Researcher: An aspartate in a loop, at the edge of a largely helical surface, marks this site on a nucleotidyltransferase family protein from Enterococcus.

The target sequence is MIYSIEEIQSVIKPVCEAYRIREVYLFGSYARGEADEQSDLDFVVDTVDSKIVSLLDKMAFKNQLENLLDKEIDVILKSSLDNPSNRKRNPFFLKNIQEDMKVIYGAERQVFVN

The starting nanobody is QVQLVETGGGLVQPGGSLRLSCTASGFFFHVFTMNWVRQAPGKGLEWLSGIKPRSGTPYYADSVKGRFTISRDNAKNTLYLQMNSLQPDDTAVYFCAKVDIFIPTGSGQRIVYGYWGQGTQVTVSS

Here is the predicted structure of the unmutated complex.
């Protein structure tokens, strides 16, 4: 089964509220509309002022989403994208993510329509 | 707008069987983990079984493993519980519930449900 963006939004919303997540972005094959049944779900998560303050918190959040979506999840912190040293091994990494990124959750209700 | 409606409860003799159904509407049933829970007279809620949305992987509490079978039909937005070898201590109101959150605890996890049905009464009595 291949999730629609609306289906992903419906599953993650209560988790994002419980963790006080600021924003979540989808990237990768799901964001590009190129996902197949084997594709992972790839998220960028803005954790500013959230309950995610440690590596343990990040792992718990990731495991939560994997359990609920019944699917492998990749979670990248938005702060990690803003760190210049993370580009050292893949010079296009940040550009590719930024070009794909599609906001799917925001505490201010500024998500894409449907 | 969200509705969960349980049916199939009733009076049954010890050793008997019942099949519960839960019809869902108003949400994307096929993408959520769904649970059966029960509340016996004078007791709290007891988790019985769950089923994952994609894999259909079932999970059971030890108290019902081998006797109860959870299943789902995503095309019909329906959750099922086949209950066999019923005993008087299975007497309870049975609820289906949509899982919103698994919260880790030191000894396991706590489940937060977004929506519940009204429940269906199961009475096991001679």
């Amino acid at each position: 089964m291949i999730y629609s963006i609306e289906e992903i939004q419906s599953v993650i919303k209560p988790v994002c509220e419980a963790y006080r997540i600021r924003e979540v972005y989808l990237f990768g094959s799901y964001a590009r509309g190129e996902a197949d049944e084997q594709s992972d779900l790839d998220f960028v998560v803005d954790t500013v002022d959230s309950k995610i303050v440690s590596l343990l918190d990040k792992m718990a959040f990731k495991n939560q989403l994997e359990n609920l979506l019944d699917k492998e999840i990749d979670v990248i912190l938005k702060s990690s994208l803003d760190n210049p040293s993370n580009r050292k091994r893949n010079p296009f990494f940040l550009k590719n993510i930024q070009e794909d990124m599609k906001v799917i959750y925001g505490a201010e209700r500024q998500v894409f329509v449907n | 707008q969200v509705q969960l409606v349980e049916t199939g409860g009733g009076l049954v003799q010890p050793g008997g069987s019942l099949r519960l159904s839960c019809t869902a509407s108003g949400f994307f049933f096929h993408v959520f983990t769904m649970n059966w829970v029960r509340q016996a007279p004078g007791k709290g809620l007891e988790w019985l079984s769950g089923i994952k949305p994609r894999s259909g992987t079932p999970y059971y509490a030890d108290s019902v493993k081998g006797r109860f079978t959870i299943s789902r039909d995503n095309a019909k937005n329906t959750l099922y519980l086949q209950m066999n070898s019923l005993q008087p201590d299975d007497t309870a109101v049975y609820f289906c519930a949509k899982v919103d959150i698994f919260i880790p605890t030191g000894s396991g996890q706590r489940i937060v449900y977004g929506y519940w049905g009204q429940g269906t009464q199961v009475t096991v009595s001679s």

How do they meet?

Modeller: The structures and outcomes here are all predictions, so experiments might show different effects on binding. Numbering runs sequentially along each chain, without an antibody scheme. The aspartate, target D70, meets the binder's CDR2. CDR1 covers the target's N-terminal stretch up to V11, while CDR3 reaches target P14, V15, Q64, N67 and L68. Every mutation is in the binder, and each mutant is compared with the baseline, the best design so far.

Researcher: P53 rests against target D70, and D100 against target P14. What does P53S/D100G do?

Modeller: It ranks far lower, with no reliable placement on the target. Losing proline and adding glycine may loosen both loops, though their effects can't be separated.

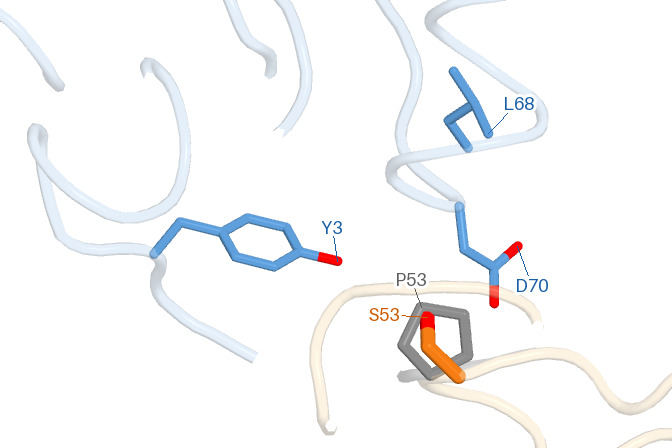
P53S near target Y3, L68 and D70, with the old side chain gray, the new one orange and target residues blue. Here and below, any dashes link polar atoms that lie close in one sampled model; the text goes by what most predictions agree on, which may be fewer bonds.

Researcher: What about F32I/D100V? F32 lies against target S10 and V11, and D100 against target P14.

Modeller: This also ranks far lower, and the binding geometry is uncertain. Either beta-branched replacement might fit poorly against the helix.

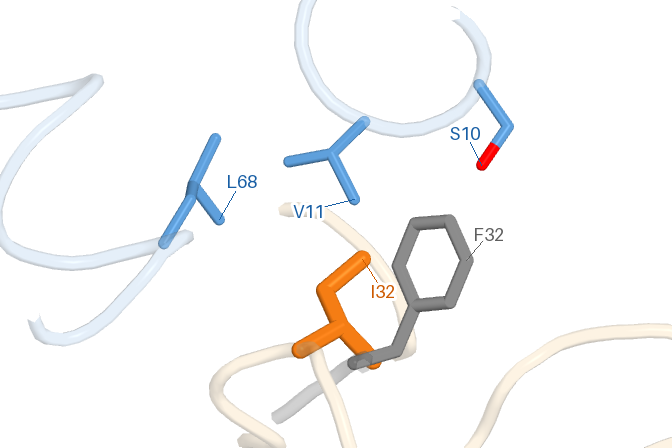
F32I beside target S10, V11 and L68.

Researcher: And P53M alone, replacing the proline against target D70?

Modeller: It ranks lower. Methionine touches target L69 and D70, but binder K52 and R54 lose their packing against D70, and R54 loses a backbone hydrogen bond to it. Proline probably shapes the loop so that its neighbours reach the aspartate.

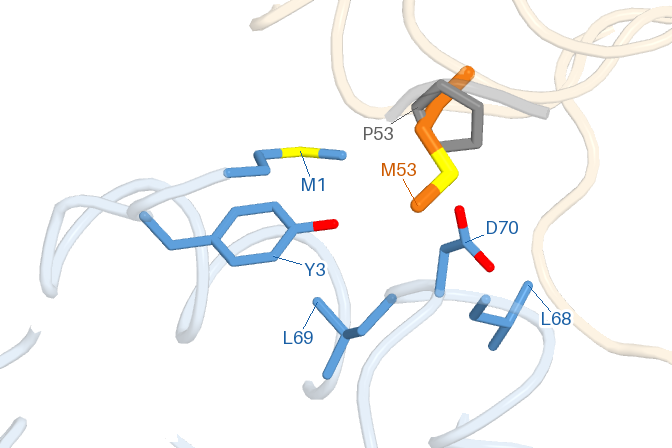
P53M with target L68, L69 and D70.

Researcher: V31 sits among target M1, Y3, E7 and V11. F102 contacts target N67 and L68, and its backbone hydrogen-bonds to Q64. How does V31T/F102L fare?

Modeller: Far lower, without a dependable model of the complex. Threonine brings a hydroxyl into a mostly nonpolar spot, and leucine removes an aromatic face; either could be responsible.

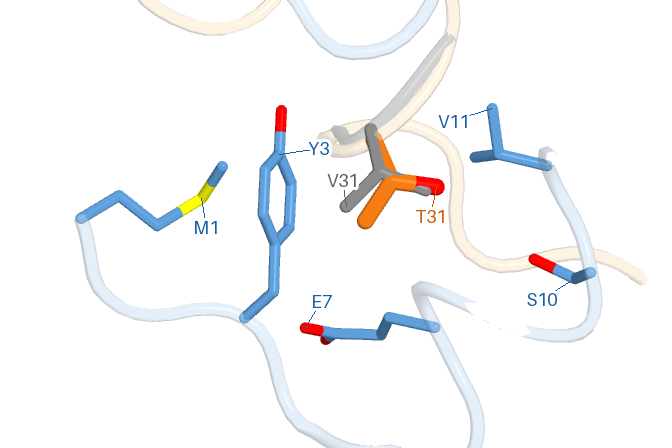
V31T among target M1, Y3, E7 and V11.

Researcher: F102Y/S107G changes that same phenylalanine, plus a serine with no consistent target contact. What happens?

Modeller: The mutant ranks higher and becomes the baseline. Y102 keeps the phenylalanine's contacts and adds packing against target Q64. Tyrosine plausibly suits a patch that mixes leucine with polar amides, but G107 could also help through loop shape.

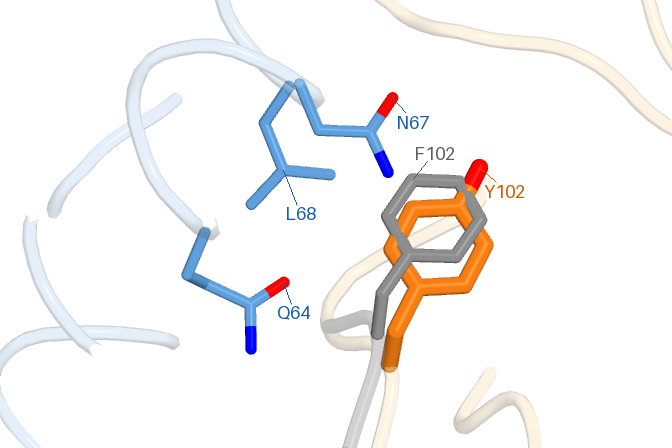
F102Y beside target Q64, N67 and L68.

Researcher: In this baseline, V31 touches target Y3, E7 and V11. What does V31I give?

Modeller: A lower rank. Isoleucine meets the same residues, so the contacts don't explain it. There may be little room for the extra carbon.

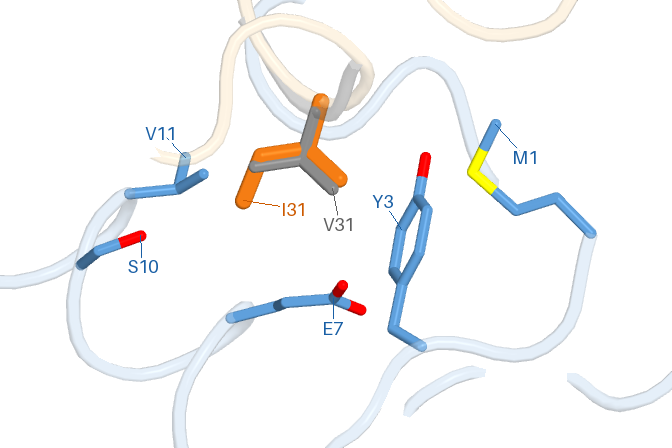
V31I among target Y3, E7 and V11.

Researcher: K52 hydrogen-bonds to target N67 and lies along D70. How about K52S?

Modeller: That ranks far lower. Serine only grazes target D70, and the bond to N67 is gone. It seems too short to span the gap that lysine crosses.

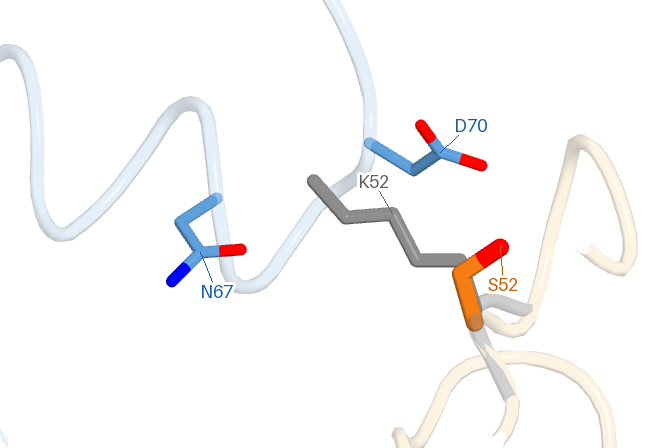
K52S with target N67 and D70.

Researcher: S55 hydrogen-bonds to target D70 through both backbone and side chain. What follows from S55G?

Modeller: The design ranks lower. Glycine makes no lasting contact. Binder K52 gains a salt bridge to target D70 but loses its bond to target N67, and both K52 and P53 lose their packing against the aspartate. The serine hydroxyl likely keeps this loop seated.

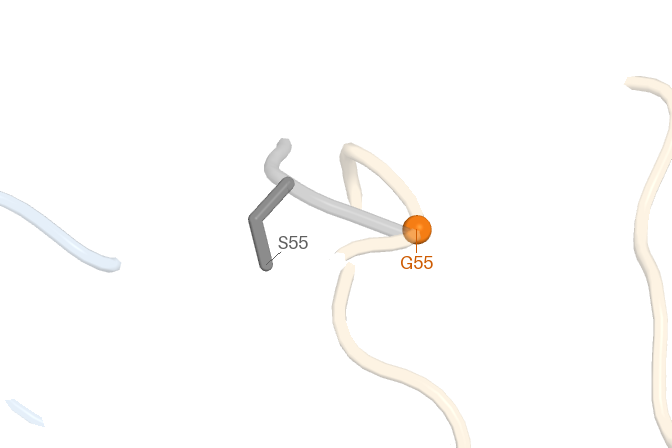
S55G in close-up, with no target residue near enough to be drawn.

Researcher: Take T33M/P53G/Y102L. T33 brushes target N67 and L68, P53 meets target D70, and Y102 covers target Q64, N67 and L68.

Modeller: It ranks lower. Neither M33 nor G53 holds a contact, and L102 keeps only the backbone bond to target Q64 and packing against L68. Binder K52 trades its target N67 bond for a D70 salt bridge. Binder R54 gains target Y3 but loses a backbone bond to D70, and binder I101 leaves target V15. The loops appear to shift, with no single mutation clearly to blame.

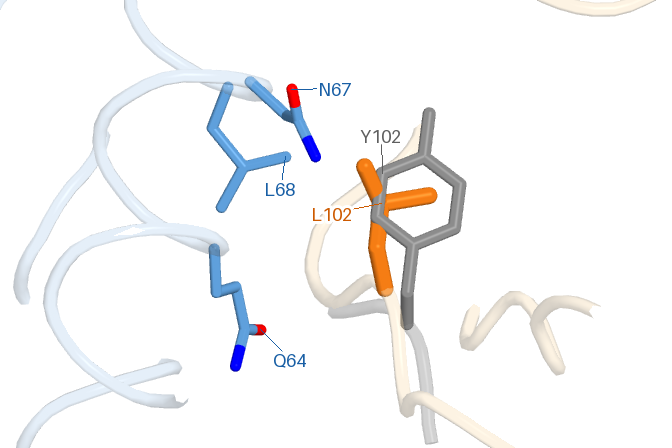
Y102L beside target Q64, N67 and L68.

Researcher: What of V31Y/K52N/P53K? V31 contacts target Y3, E7 and V11, K52 bonds to target N67, and both K52 and P53 touch target D70.

Modeller: It ranks far lower and cannot be placed with confidence. Tyrosine may crowd the target, while the other mutations could cost CDR2 its reach and shape.

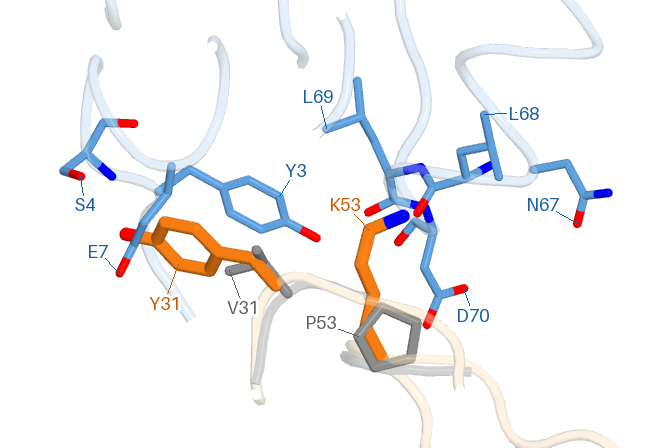
P53K and V31Y with target Y3, E7, N67 and D70.

Researcher: R54 touches target M1 and hydrogen-bonds with D70, close to the target's positive K71. S55 also bonds to target D70, and D100 touches target P14. Where does R54Y/S55D/D100N land?

Modeller: Far lower, with no trustworthy contacts to read. Repulsion between binder D55 and target D70 is plausible, but the other mutations may contribute.

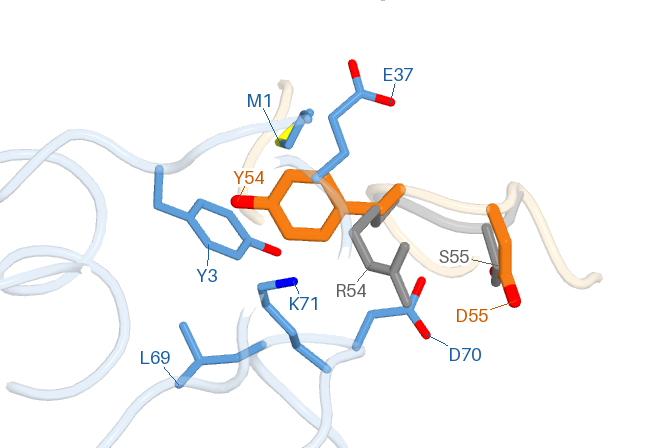
R54Y and S55D near target M1, Y3, D70 and K71.

Researcher: And R54I alone, changing that arginine beside target M1, D70 and K71?

Modeller: It ranks higher and is carried forward. Isoleucine keeps a backbone hydrogen bond to target D70 and nestles against M1, Y3, D70 and K71, while binder V31 picks up target M1. The likely gain is nonpolar packing together with relief from neighbouring positive charges.

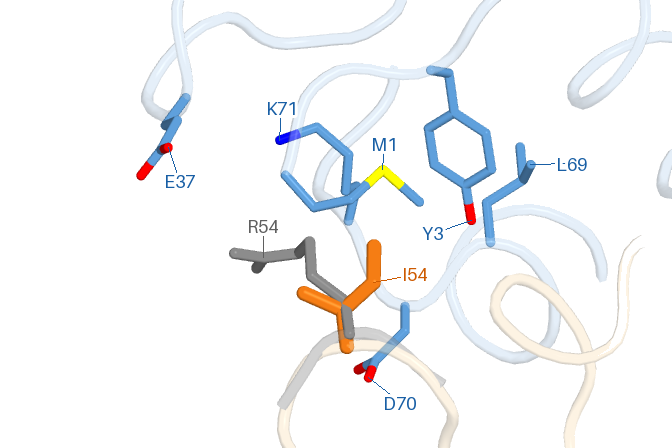
R54I among target M1, Y3, D70 and K71.

Researcher: Consider F32H/P58A/I101L. F32 contacts target S10 and V11, P58 has no regular partner, and I101 now lies against target V15, Y19 and Q64.

Modeller: This ranks higher, so all three mutations join the baseline. H32 keeps the packing and adds a hydrogen bond to target S10. L101 only skims the target, and binder Y102 loses target N67. Pairing a polar ring with the serine may outweigh those losses, though no mutant isolates that effect.

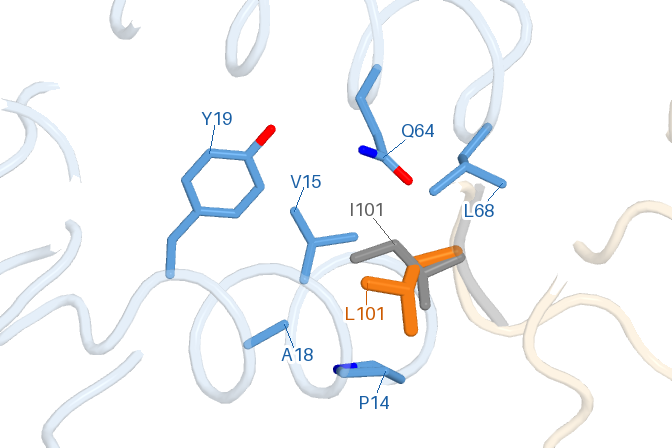
I101L near target P14, V15, A18, Y19, Q64 and L68.

Researcher: H32 now bonds to target S10, P53 touches target D70, and I54 contacts target M1, Y3 and D70. What does H32F/P53G/I54R do?

Modeller: It ranks lower. F32 lacks the bond to target S10, and G53 loses contact. R54 hydrogen-bonds to the backbones of target E37 and D70 but again sits near K71. Binder H30 gains target M1, and binder K52 forms a salt bridge with target D70. These additions apparently fail to offset the lost contacts and charge repulsion.

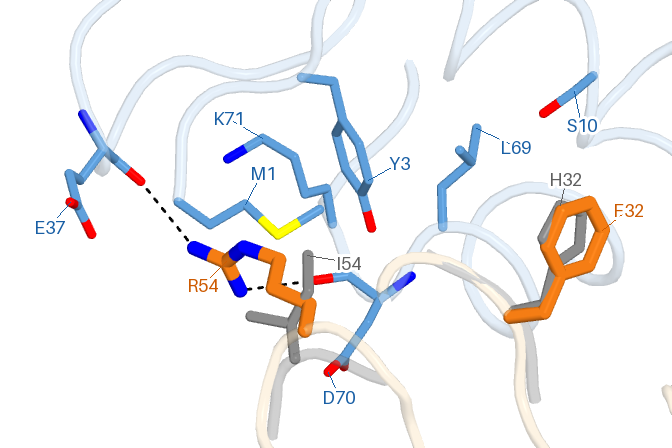
I54R and H32F with target S10, E37, D70 and K71.

Researcher: How does V31M compare, with the valine currently against target M1, Y3, E7 and V11?

Modeller: Lower than the baseline. Methionine retains target Y3, E7 and V11 but loses M1. Together with V31I, this suggests that compact shape matters as well as nonpolar character.

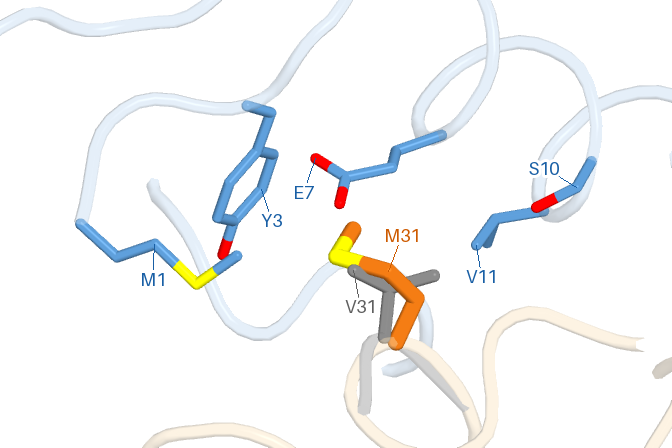
V31M among target M1, Y3, E7 and V11.

Researcher: And V31K, within that same cluster of target residues?

Modeller: That mutant ranks far lower, and no convincing arrangement emerges. Although target E7 offers an opposite charge, fitting a long, charged side chain beside target Y3 and V11 is probably too costly.

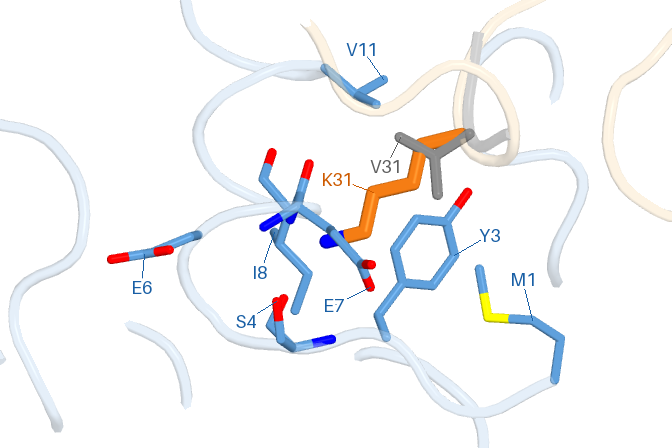
V31K near target M1, Y3, E7 and V11.

Researcher: V31I/P53A/V99L changes that valine, the proline against target D70, and V99, which grazes target L68. What is the result?

Modeller: A far lower rank, with the complex poorly defined. V31I already ranks lower alone in an earlier baseline, and losing the proline or enlarging V99 may compound that.

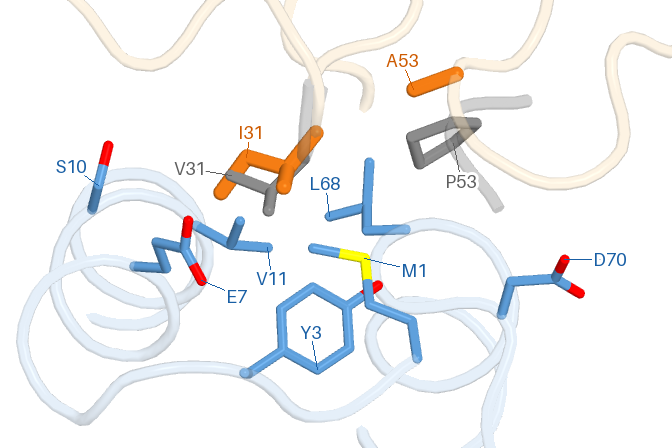
V31I and P53A with target Y3, E7, V11 and D70.

Researcher: What about H32Y/K52Y/Y102N? H32 bonds to target S10, K52 bonds to target N67, and Y102 rests against target Q64 and L68.

Modeller: It ranks far lower, and its position on the target is unresolved. Contacts in all three CDRs change together, so added bulk, lost charge or the missing ring at 102 could each matter.

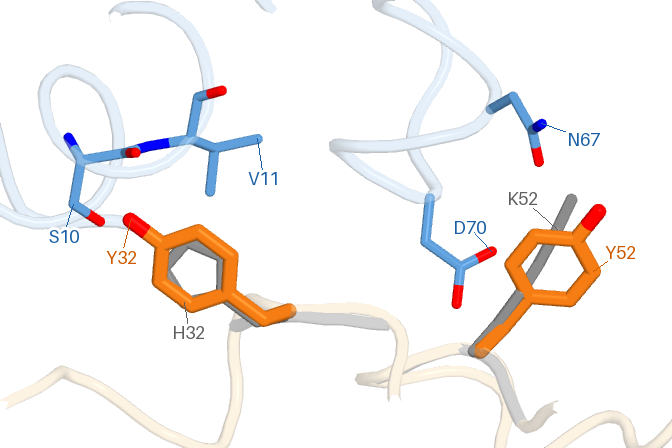
K52Y and H32Y beside target S10, V11, N67 and D70.

Researcher: And H32D/T33V/G56Q? H32 meets target S10 and V11, T33 lightly contacts target L68, and G56 brushes target D70.

Modeller: Far lower too, with no reliable structure to explain why. Aspartate may cover target V11 less well than a ring, and replacing glycine could strain the CDR2 turn.

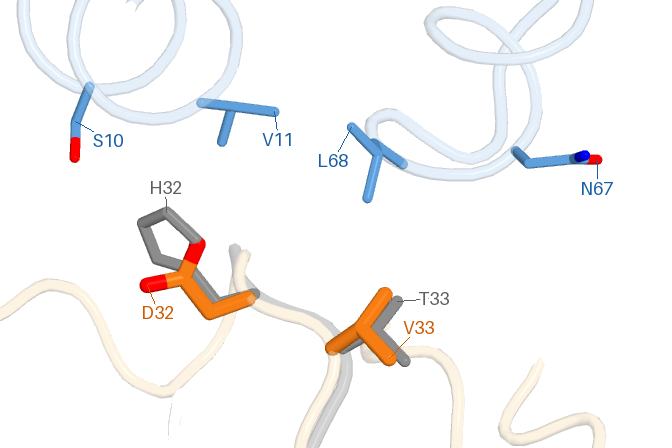
H32D and T33V near target S10, V11, N67 and L68.

Researcher: Which design comes out best overall?

Modeller: The one carrying F32H/R54I/P58A/I101L/F102Y/S107G. It ranks far higher than the start, and its interface is predicted with confidence.

Its sequence is QVQLVETGGGLVQPGGSLRLSCTASGFFFHVHTMNWVRQAPGKGLEWLSGIKPISGTAYYADSVKGRFTISRDNAKNTLYLQMNSLQPDDTAVYFCAKVDLYIPTGGGQRIVYGYWGQGTQVTVSS

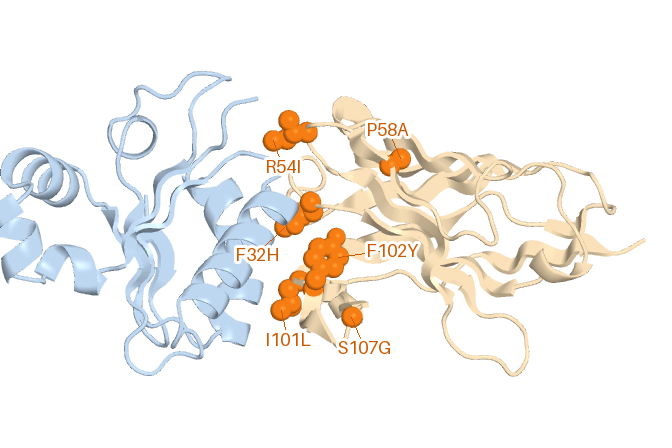
The whole final complex, with the target pale blue, the binder pale orange and side chains that differ from the start as orange spheres.

Researcher: So what does this target want from a binder?

Modeller: Around target D70, the predictions favor a well-shaped CDR2: lysine at 52 reaching target N67, proline at 53, nonpolar isoleucine at 54 and a hydrogen-bonding serine at 55. In CDR1, they favor compact valine at 31 against target M1, Y3, E7 and V11. Histidine at 32, bonding to target S10, and tyrosine at 102, against target Q64 and L68, also look suitable, though each arrives with other mutations. Binder F28, H30 and D100 make further contacts along the target's first helix, but none is varied alone.

The predictions argue against larger or charged side chains at 31, shortening K52, replacing P53, removing the S55 hydroxyl, and placing positive charge beside target K71.